# Mutating a nanobody against ribosomal protein uL24

A site made largely of β-strands poses an awkward chemical problem: it offers backbone groups that need precisely placed hydrogen-bond partners, interspersed with small nonpolar side chains and flexible charged ones. The site considered here belongs to the large ribosomal subunit protein uL24 from candidate-phyla bacteria, and the binder is a 115-residue nanobody. All structures are computer models, and every effect on binding is predicted from them rather than measured.

Target sequence: MFTVIKNTNLKKGDNVAVLAGKDKGKTGKVISVDRKTMRVTVEAINMHTRFEKKHTGKPGQKISFPAPMSASKLILVCPNCAKGTRIGHQILENGKKQRICKKCKKAI

Starting nanobody: QVQLVESGGGLVQAGGSLRLSCAASGFPIRYNIIYWYRQAPGKEREWVAAISTSGSNKEYADSVKGRFTISRDNAKNTVYLQMNSLKPEDTAVYYCYVYRGGGYWGQGTQVTVSA

Predicted structure:
């Protein structure tokens, strides 16, 4: 079975909402985007636990961290119109790409 | 049932201060970014401030930076907006907002700043 990985337009600093799964309804700020895997790490979302290895004289310890998750489970919350939205693009005169909200059409 | 109730609005002279509160019910705010928006007469509603789930990240519109401070008390399920150095241009209805499976707005609180 093949999983289709969508090309994500999310950036570090975006506010996103979780659409499905155990974290459905939660929101958080994007910490990082891995373009090779199309996975996104979001503050306080998809929290996992790992064991941190000991250092001299002390036992290891448990830590919690937000694990990367599929961008397909996330939606941008537009800072202008406050709606969950898809991200569009336009090309500026200088050739640079600018993100726009597909619902209100304003720059993100 | 998700509900947000704003309070603390009123009439104040320019240069004055007000503190707005947004009391949430039906969900614990610790899992959601909380926003303040405002709408002046005859204008589109505009974003004012946002606060991350932990409160460690706070963002403001340029027009209010240095004058407004957003904060949260997750134990009281409440978000605050401290508004200092108020200007007549700050006159608007102020709304608390959360996105949680959809957008939820409070009913708003009127802030009027007289010259």

Numbering runs sequentially along each chain and follows no antibody scheme. In the starting model, the binder's CDR1 lies along target residues G25 to G28, and its CDR3 covers target A17, V77 and A82 to G84. Binder E59 and E44 form salt bridges with target K29 and K106, respectively. All mutations are in the binder, and each variant is compared with its parent, the best design up to that point.

## Y97M and Y99F

Versus the starting design, Y97M with Y99F is predicted to bind better. Both positions are in CDR3. M97 still rests against target A82 but gives up the tyrosine's hydrogen bond to that backbone. F99 keeps the contacts with target A17, V77, K83 and G84 and adds T27. Elsewhere, binder S54 gains a hydrogen bond to target E43, while binder R100 loses its packing against target G25.

Shedding hydroxyls may suit this fairly nonpolar patch, although neither mutation can be credited separately. This variant becomes the parent.

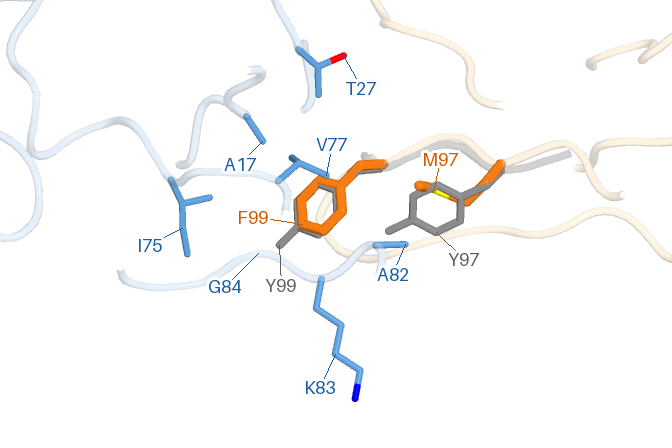
Y97M and Y99F near target A17, T27, V77 and A82 to G84, with old side chains in gray, new ones in orange and target residues in blue. Dashes in these pictures mark polar contacts in a single prediction; the text follows the consensus of the predictions, so the two can differ.

## S52N and F99V

Together, S52N and F99V make predicted binding much weaker, and no reliable bound structure emerges. In the parent, S52 of CDR2 only grazes target E43, whereas F99 spans the patch around target A17 and V77. Valine is probably too short to replace the ring, but asparagine may also contribute. Neither is kept.

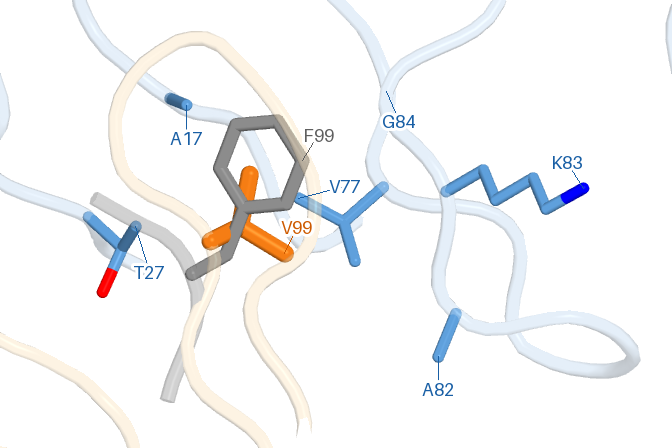
F99V beside target A17, T27, V77 and A82 to G84.

## N57W and G103M

Predicted affinity decreases sharply with N57W and G103M, and the binder's placement becomes uncertain. The parent's N57, in CDR2, lies against target K29; G103, in CDR3, makes no lasting contact. Tryptophan could crowd the lysine, or replacing glycine could restrict the loop's backbone. The parent is retained.

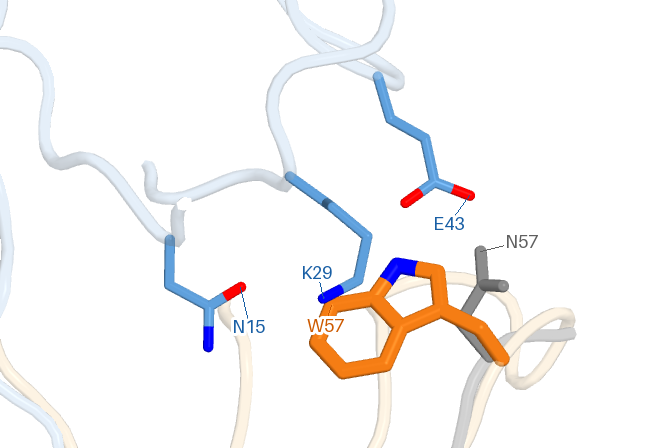
N57W near target N15, K29 and E43, with the variant superimposed on the parent's pose.

## Y31L

Y31L likely disfavors complex formation strongly, leaving no dependable model of the complex. In the parent, this CDR1 tyrosine lies against target K26 and makes a backbone-to-backbone hydrogen bond with target T27. Leucine has the same backbone groups, so the loss plausibly concerns the ring, whose flat face suits a lysine's long side chain. Y31 stays.

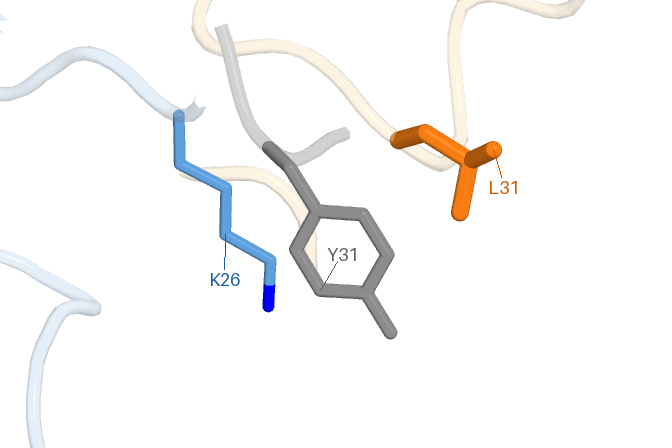
Y31L beside target K26.

## I33V

The complex bearing I33V is likely far looser than the parent's, and its geometry cannot be assigned with confidence. I33, in CDR1, contacts target N15, T27 and G28 and shares a hydrogen bond involving backbone with T27. Valine is just one carbon smaller, and these contacts do not readily explain so large an effect. The mutation is dropped.

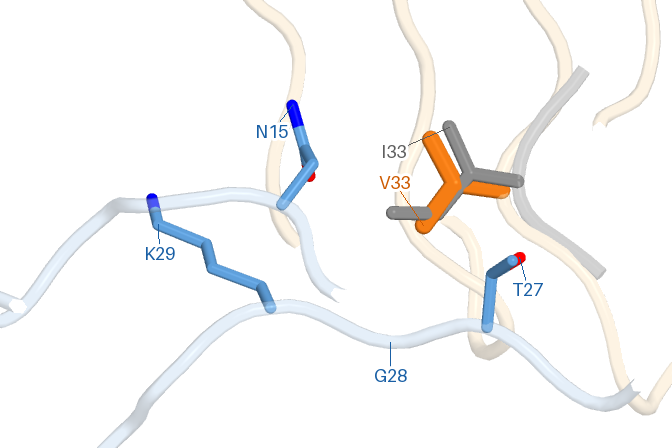
I33V among target N15, T27, G28 and K29.

## E59L and F99V

The E59L, F99V variant loses much of its predicted affinity and has no credible pose. Leucine cannot preserve the salt bridge from CDR2 to target K29, and valine again removes the CDR3 ring. Two poor results now share F99V, which casts suspicion on it and leaves the value of the salt bridge unresolved. The parent is unchanged.

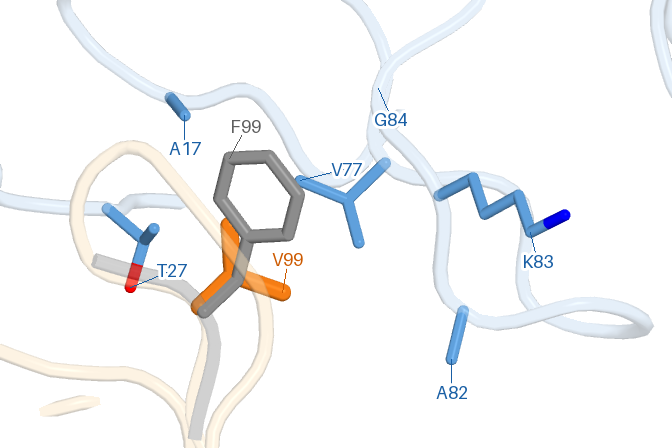
F99V near target A17, T27, V77 and A82 to G84, with the variant overlaid on the parent's pose.

## N32E

Versus the parent, N32E is predicted to bind far worse, with no well-defined complex. N32, in CDR1, hydrogen-bonds to the backbone of target G25. Glutamate lacks a side-chain donor and may bring negative charge close to backbone carbonyls, which could outweigh any attraction to nearby lysines. It is not adopted.

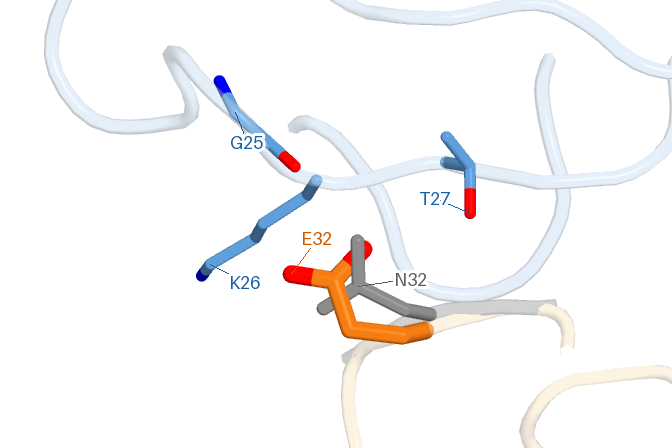
N32E near target G25, K26 and T27, with the variant placed in the parent's pose.

## S54T

S54T makes predicted binding stronger. The CDR2 serine hydrogen-bonds to target E43, whereas the threonine only brushes it, and binder S56 forms a hydrogen bond to E43 instead. The gain thus has no simple explanation in a direct contact at 54; the branched side chain may settle the loop in a more favorable shape. S54T joins Y97M and Y99F in the parent.

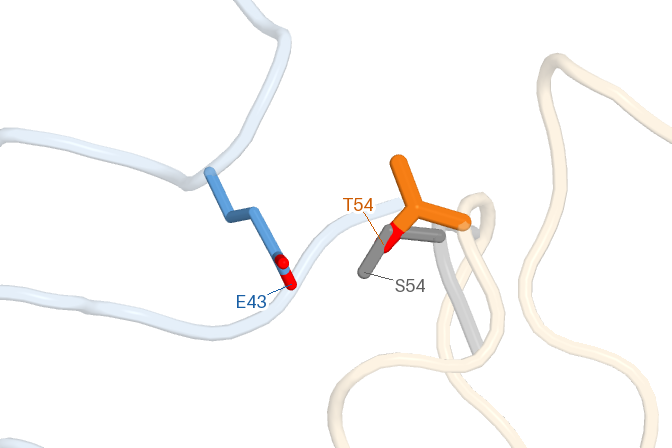
S54T beside target E43.

## N32F and I33V

Following N32F and I33V, computed affinity falls steeply, and the model offers no trustworthy binding mode. Phenylalanine cannot hydrogen-bond to target G25, and valine trims the side chain facing target N15, T27 and G28. Since I33V alone had a similar effect on the previous parent, little can be concluded about phenylalanine. Both are discarded.

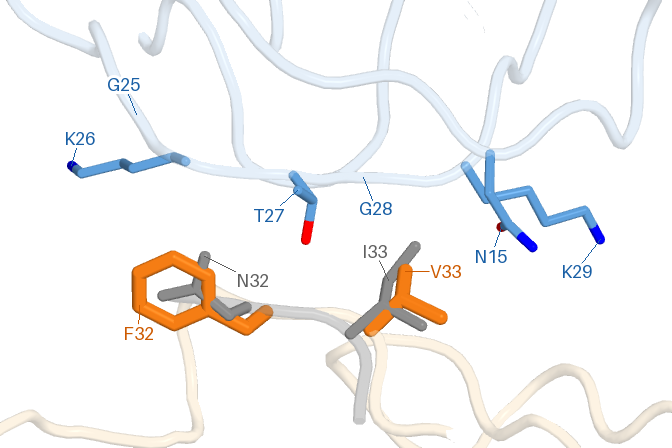
N32F and I33V beside target N15 and G25 to K29.

## N32H and N57D

N32H with N57D likely leaves complex formation about unaffected. H32 loses the hydrogen bond to target G25 and only skims G25 to T27. D57 rests against target K29 as asparagine did, without forming a salt bridge. Meanwhile, binder T53 gains a hydrogen bond to the target T27 backbone, and binder T54 both contacts and hydrogen-bonds to target E43. These gains may offset the loss, and the parent stands.

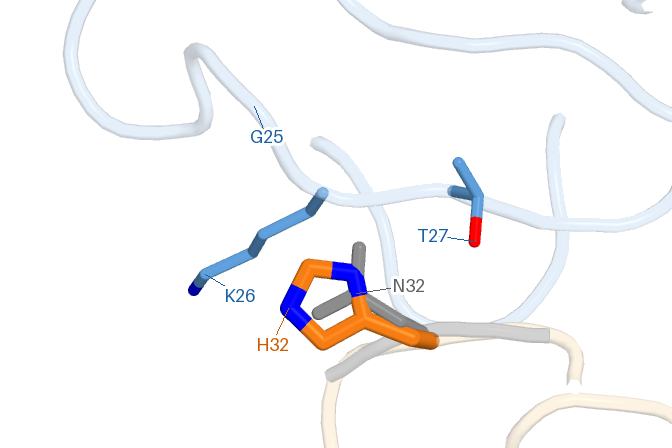
N32H beside target G25, K26 and T27.

## N57D and R100H

The complex with N57D and R100H is likely much looser, and its arrangement is uncertain. In the parent, N57 meets target K29 and R100, in CDR3, makes only marginal contact with target G25. Because D57 was tolerated alongside H32, R100H is the likelier cause, although so light a contact does not show why. Neither goes forward.

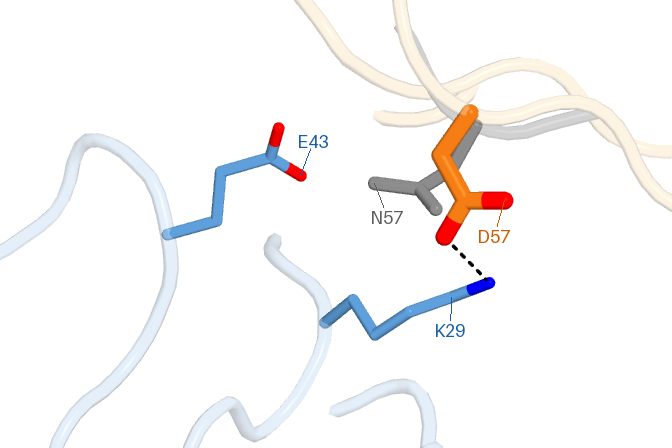
N57D near target K29 and E43.

## I33L and F99Y

The I33L, F99Y variant loses predicted affinity. L33 keeps the isoleucine's contacts with target N15, T27 and G28. Y99 covers the same patch as phenylalanine and adds a hydrogen bond to the target G84 backbone, while binder T54 gains one to target E43.

Extra hydrogen bonds need not bring a net gain, since polar groups must shed water to form them. That cost at 99 would agree with the first variant, but leucine's different shape could equally be responsible. The parent is kept.

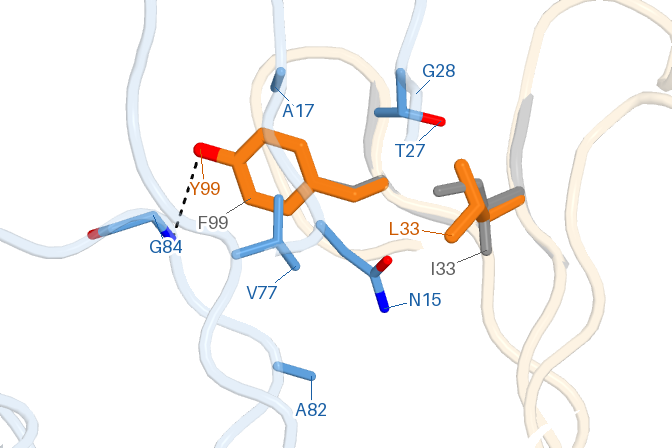
I33L and F99Y among target N15, A17, T27, G28, V77, A82 and G84.

## N32H and G102R

Versus the parent, N32H with G102R is expected to bind better. H32 again trades the hydrogen bond to target G25 for glancing contact with G25 to T27. R102, in CDR3, has no persistent target contact, like the glycine before it. New hydrogen bonds appear in CDR2, from binder S52 and T54 to target E43 and from binder T53 to the target T27 backbone.

Similar CDR2 changes accompanied N32H before, so histidine may allow that loop to sit closer. That pairing brought no gain, however, and the share due to R102, or to leaving N57 intact, is unknown. Both mutations enter the parent.

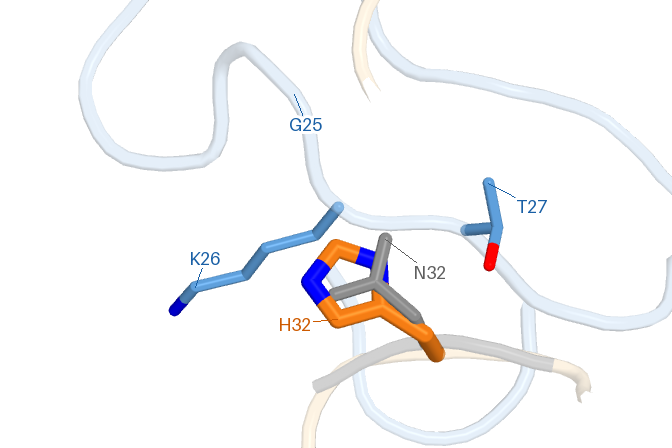
N32H near target G25, K26 and T27.

## N57S

N57S makes predicted binding essentially no different. Serine lies against target K29 just as asparagine does, suggesting that a small polar side chain is sufficient here and the amide is dispensable. The parent keeps N57.

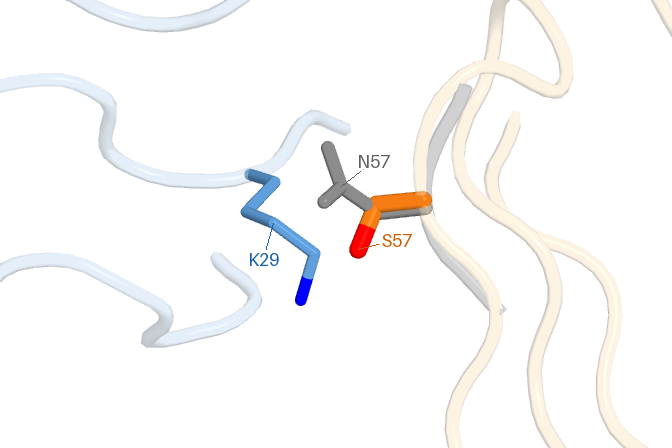
N57S beside target K29.

## H32F

Predicted affinity is maintained following H32F. Phenylalanine settles against target K26, replacing the histidine's faint contacts with G25 to T27. In this parent, position 32 therefore seems to need no side-chain hydrogen bond, and a nonpolar ring is acceptable. With nothing gained, H32 remains.

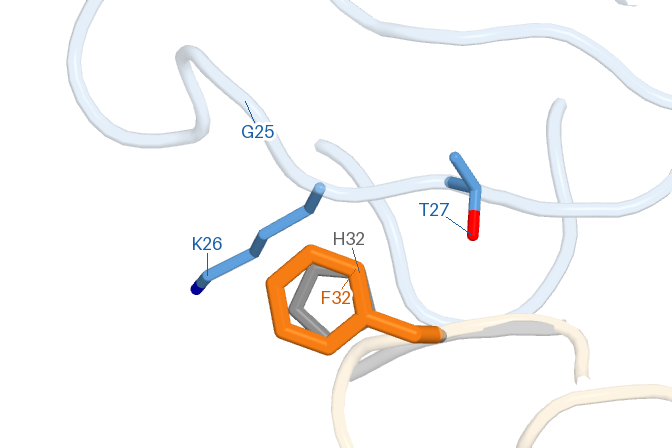
H32F beside target G25, K26 and T27.

## I33V and N57S

I33V with N57S likely leaves complex formation largely unchanged. V33 preserves the contacts with target N15, T27 and G28, including the hydrogen bond, and S57 still meets target K29.

Valine accompanied large losses in earlier parents, so its effect appears to depend on context. The fuller CDR2 contacts may now absorb a small packing defect, or the earlier predictions may have exaggerated it. The parent is not replaced.

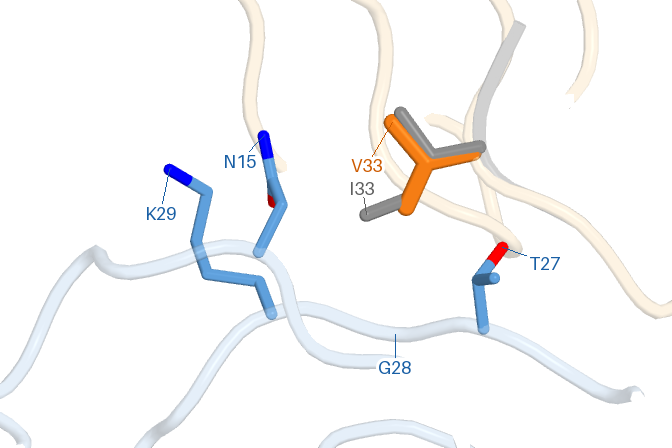
I33V near target N15, T27, G28 and K29.

## Y31M and R100H

The complex carrying Y31M and R100H is likely far looser, with no convincing pose. Methionine removes the CDR1 ring that lies against target K26, and histidine replaces the CDR3 arginine that grazes target G25. Both positions were altered in earlier large losses, so either could account for this one. Neither mutation is retained.

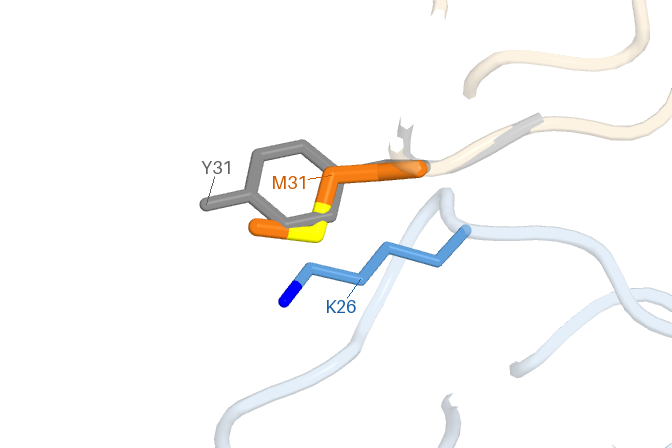
Y31M beside target K26.

## S56P and F99W

The S56P, F99W variant suffers a large loss of predicted affinity. P56 gives up the hydrogen bond to target E43 and makes no stable contact. W99 covers the phenylalanine's patch and adds a hydrogen bond to the target A82 backbone. Binder Y35 gains packing and a hydrogen bond with target N15, and binder T54 gains a backbone hydrogen bond with target E43.

The added contacts do not explain the loss. Proline may distort CDR2, or the larger ring may fit poorly, and the two effects cannot be separated. The parent is retained.

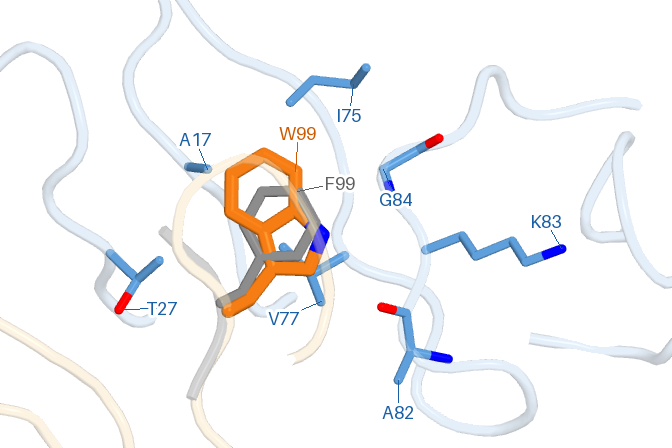
F99W among target A17, T27, I75, V77 and A82 to G84.

## The resulting design

The best design overall carries N32H, S54T, Y97M, Y99F and G102R. It is predicted to bind far better than the starting nanobody, and its interface is modelled with confidence.

Final nanobody: QVQLVESGGGLVQAGGSLRLSCAASGFPIRYHIIYWYRQAPGKEREWVAAISTTGSNKEYADSVKGRFTISRDNAKNTVYLQMNSLKPEDTAVYYCMVFRGRGYWGQGTQVTVSA

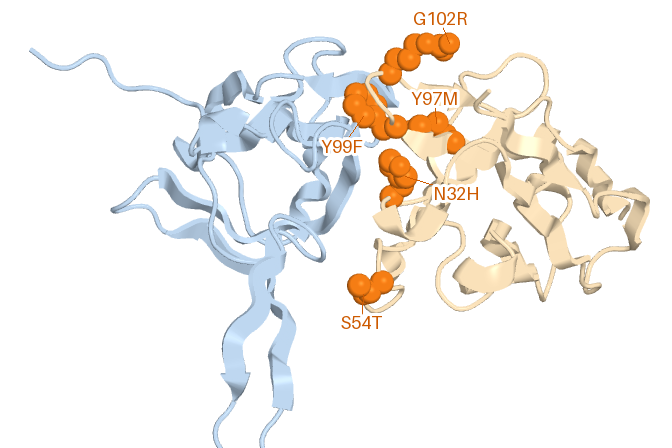
The whole final complex, with the target in pale blue, the binder in pale orange and side chains that differ from the start as orange spheres.

## What this target asks of a binder

The predictions favor nonpolar cover for the patch around target A17, V77 and A82 to G84. Binder F99 spans it, while M97 and W105 meet target A82. Valine, tyrosine and tryptophan at 99 all appear in variants predicted to be weaker than their phenylalanine parents, though always with a second mutation.

Along the target strand from G25 to G28, the models favor tyrosine at binder position 31, against K26, and isoleucine at 33, where valine is tolerated only in a later design. Position 32 accepts asparagine, histidine or phenylalanine, but glutamate is best avoided. Binder R100 is worth keeping despite its slight contact, since both variants with histidine there fare badly.

Around target E43, the predictions favor small hydroxyl-bearing residues in CDR2, namely S52, T53, T54 and S56, with T53 also bonding to the target T27 backbone. Small polar side chains serve at binder position 57; tryptophan there and proline at 56 remain suspect. Binder E59 and E44 retain salt bridges with target K29 and K106, and binder Y37 a hydrogen bond to the target P79 backbone, although none is tested alone. Overall, the models favor well-fitted rings and a polar CDR2, and an added hydrogen bond is not by itself a sign of tighter predicted binding.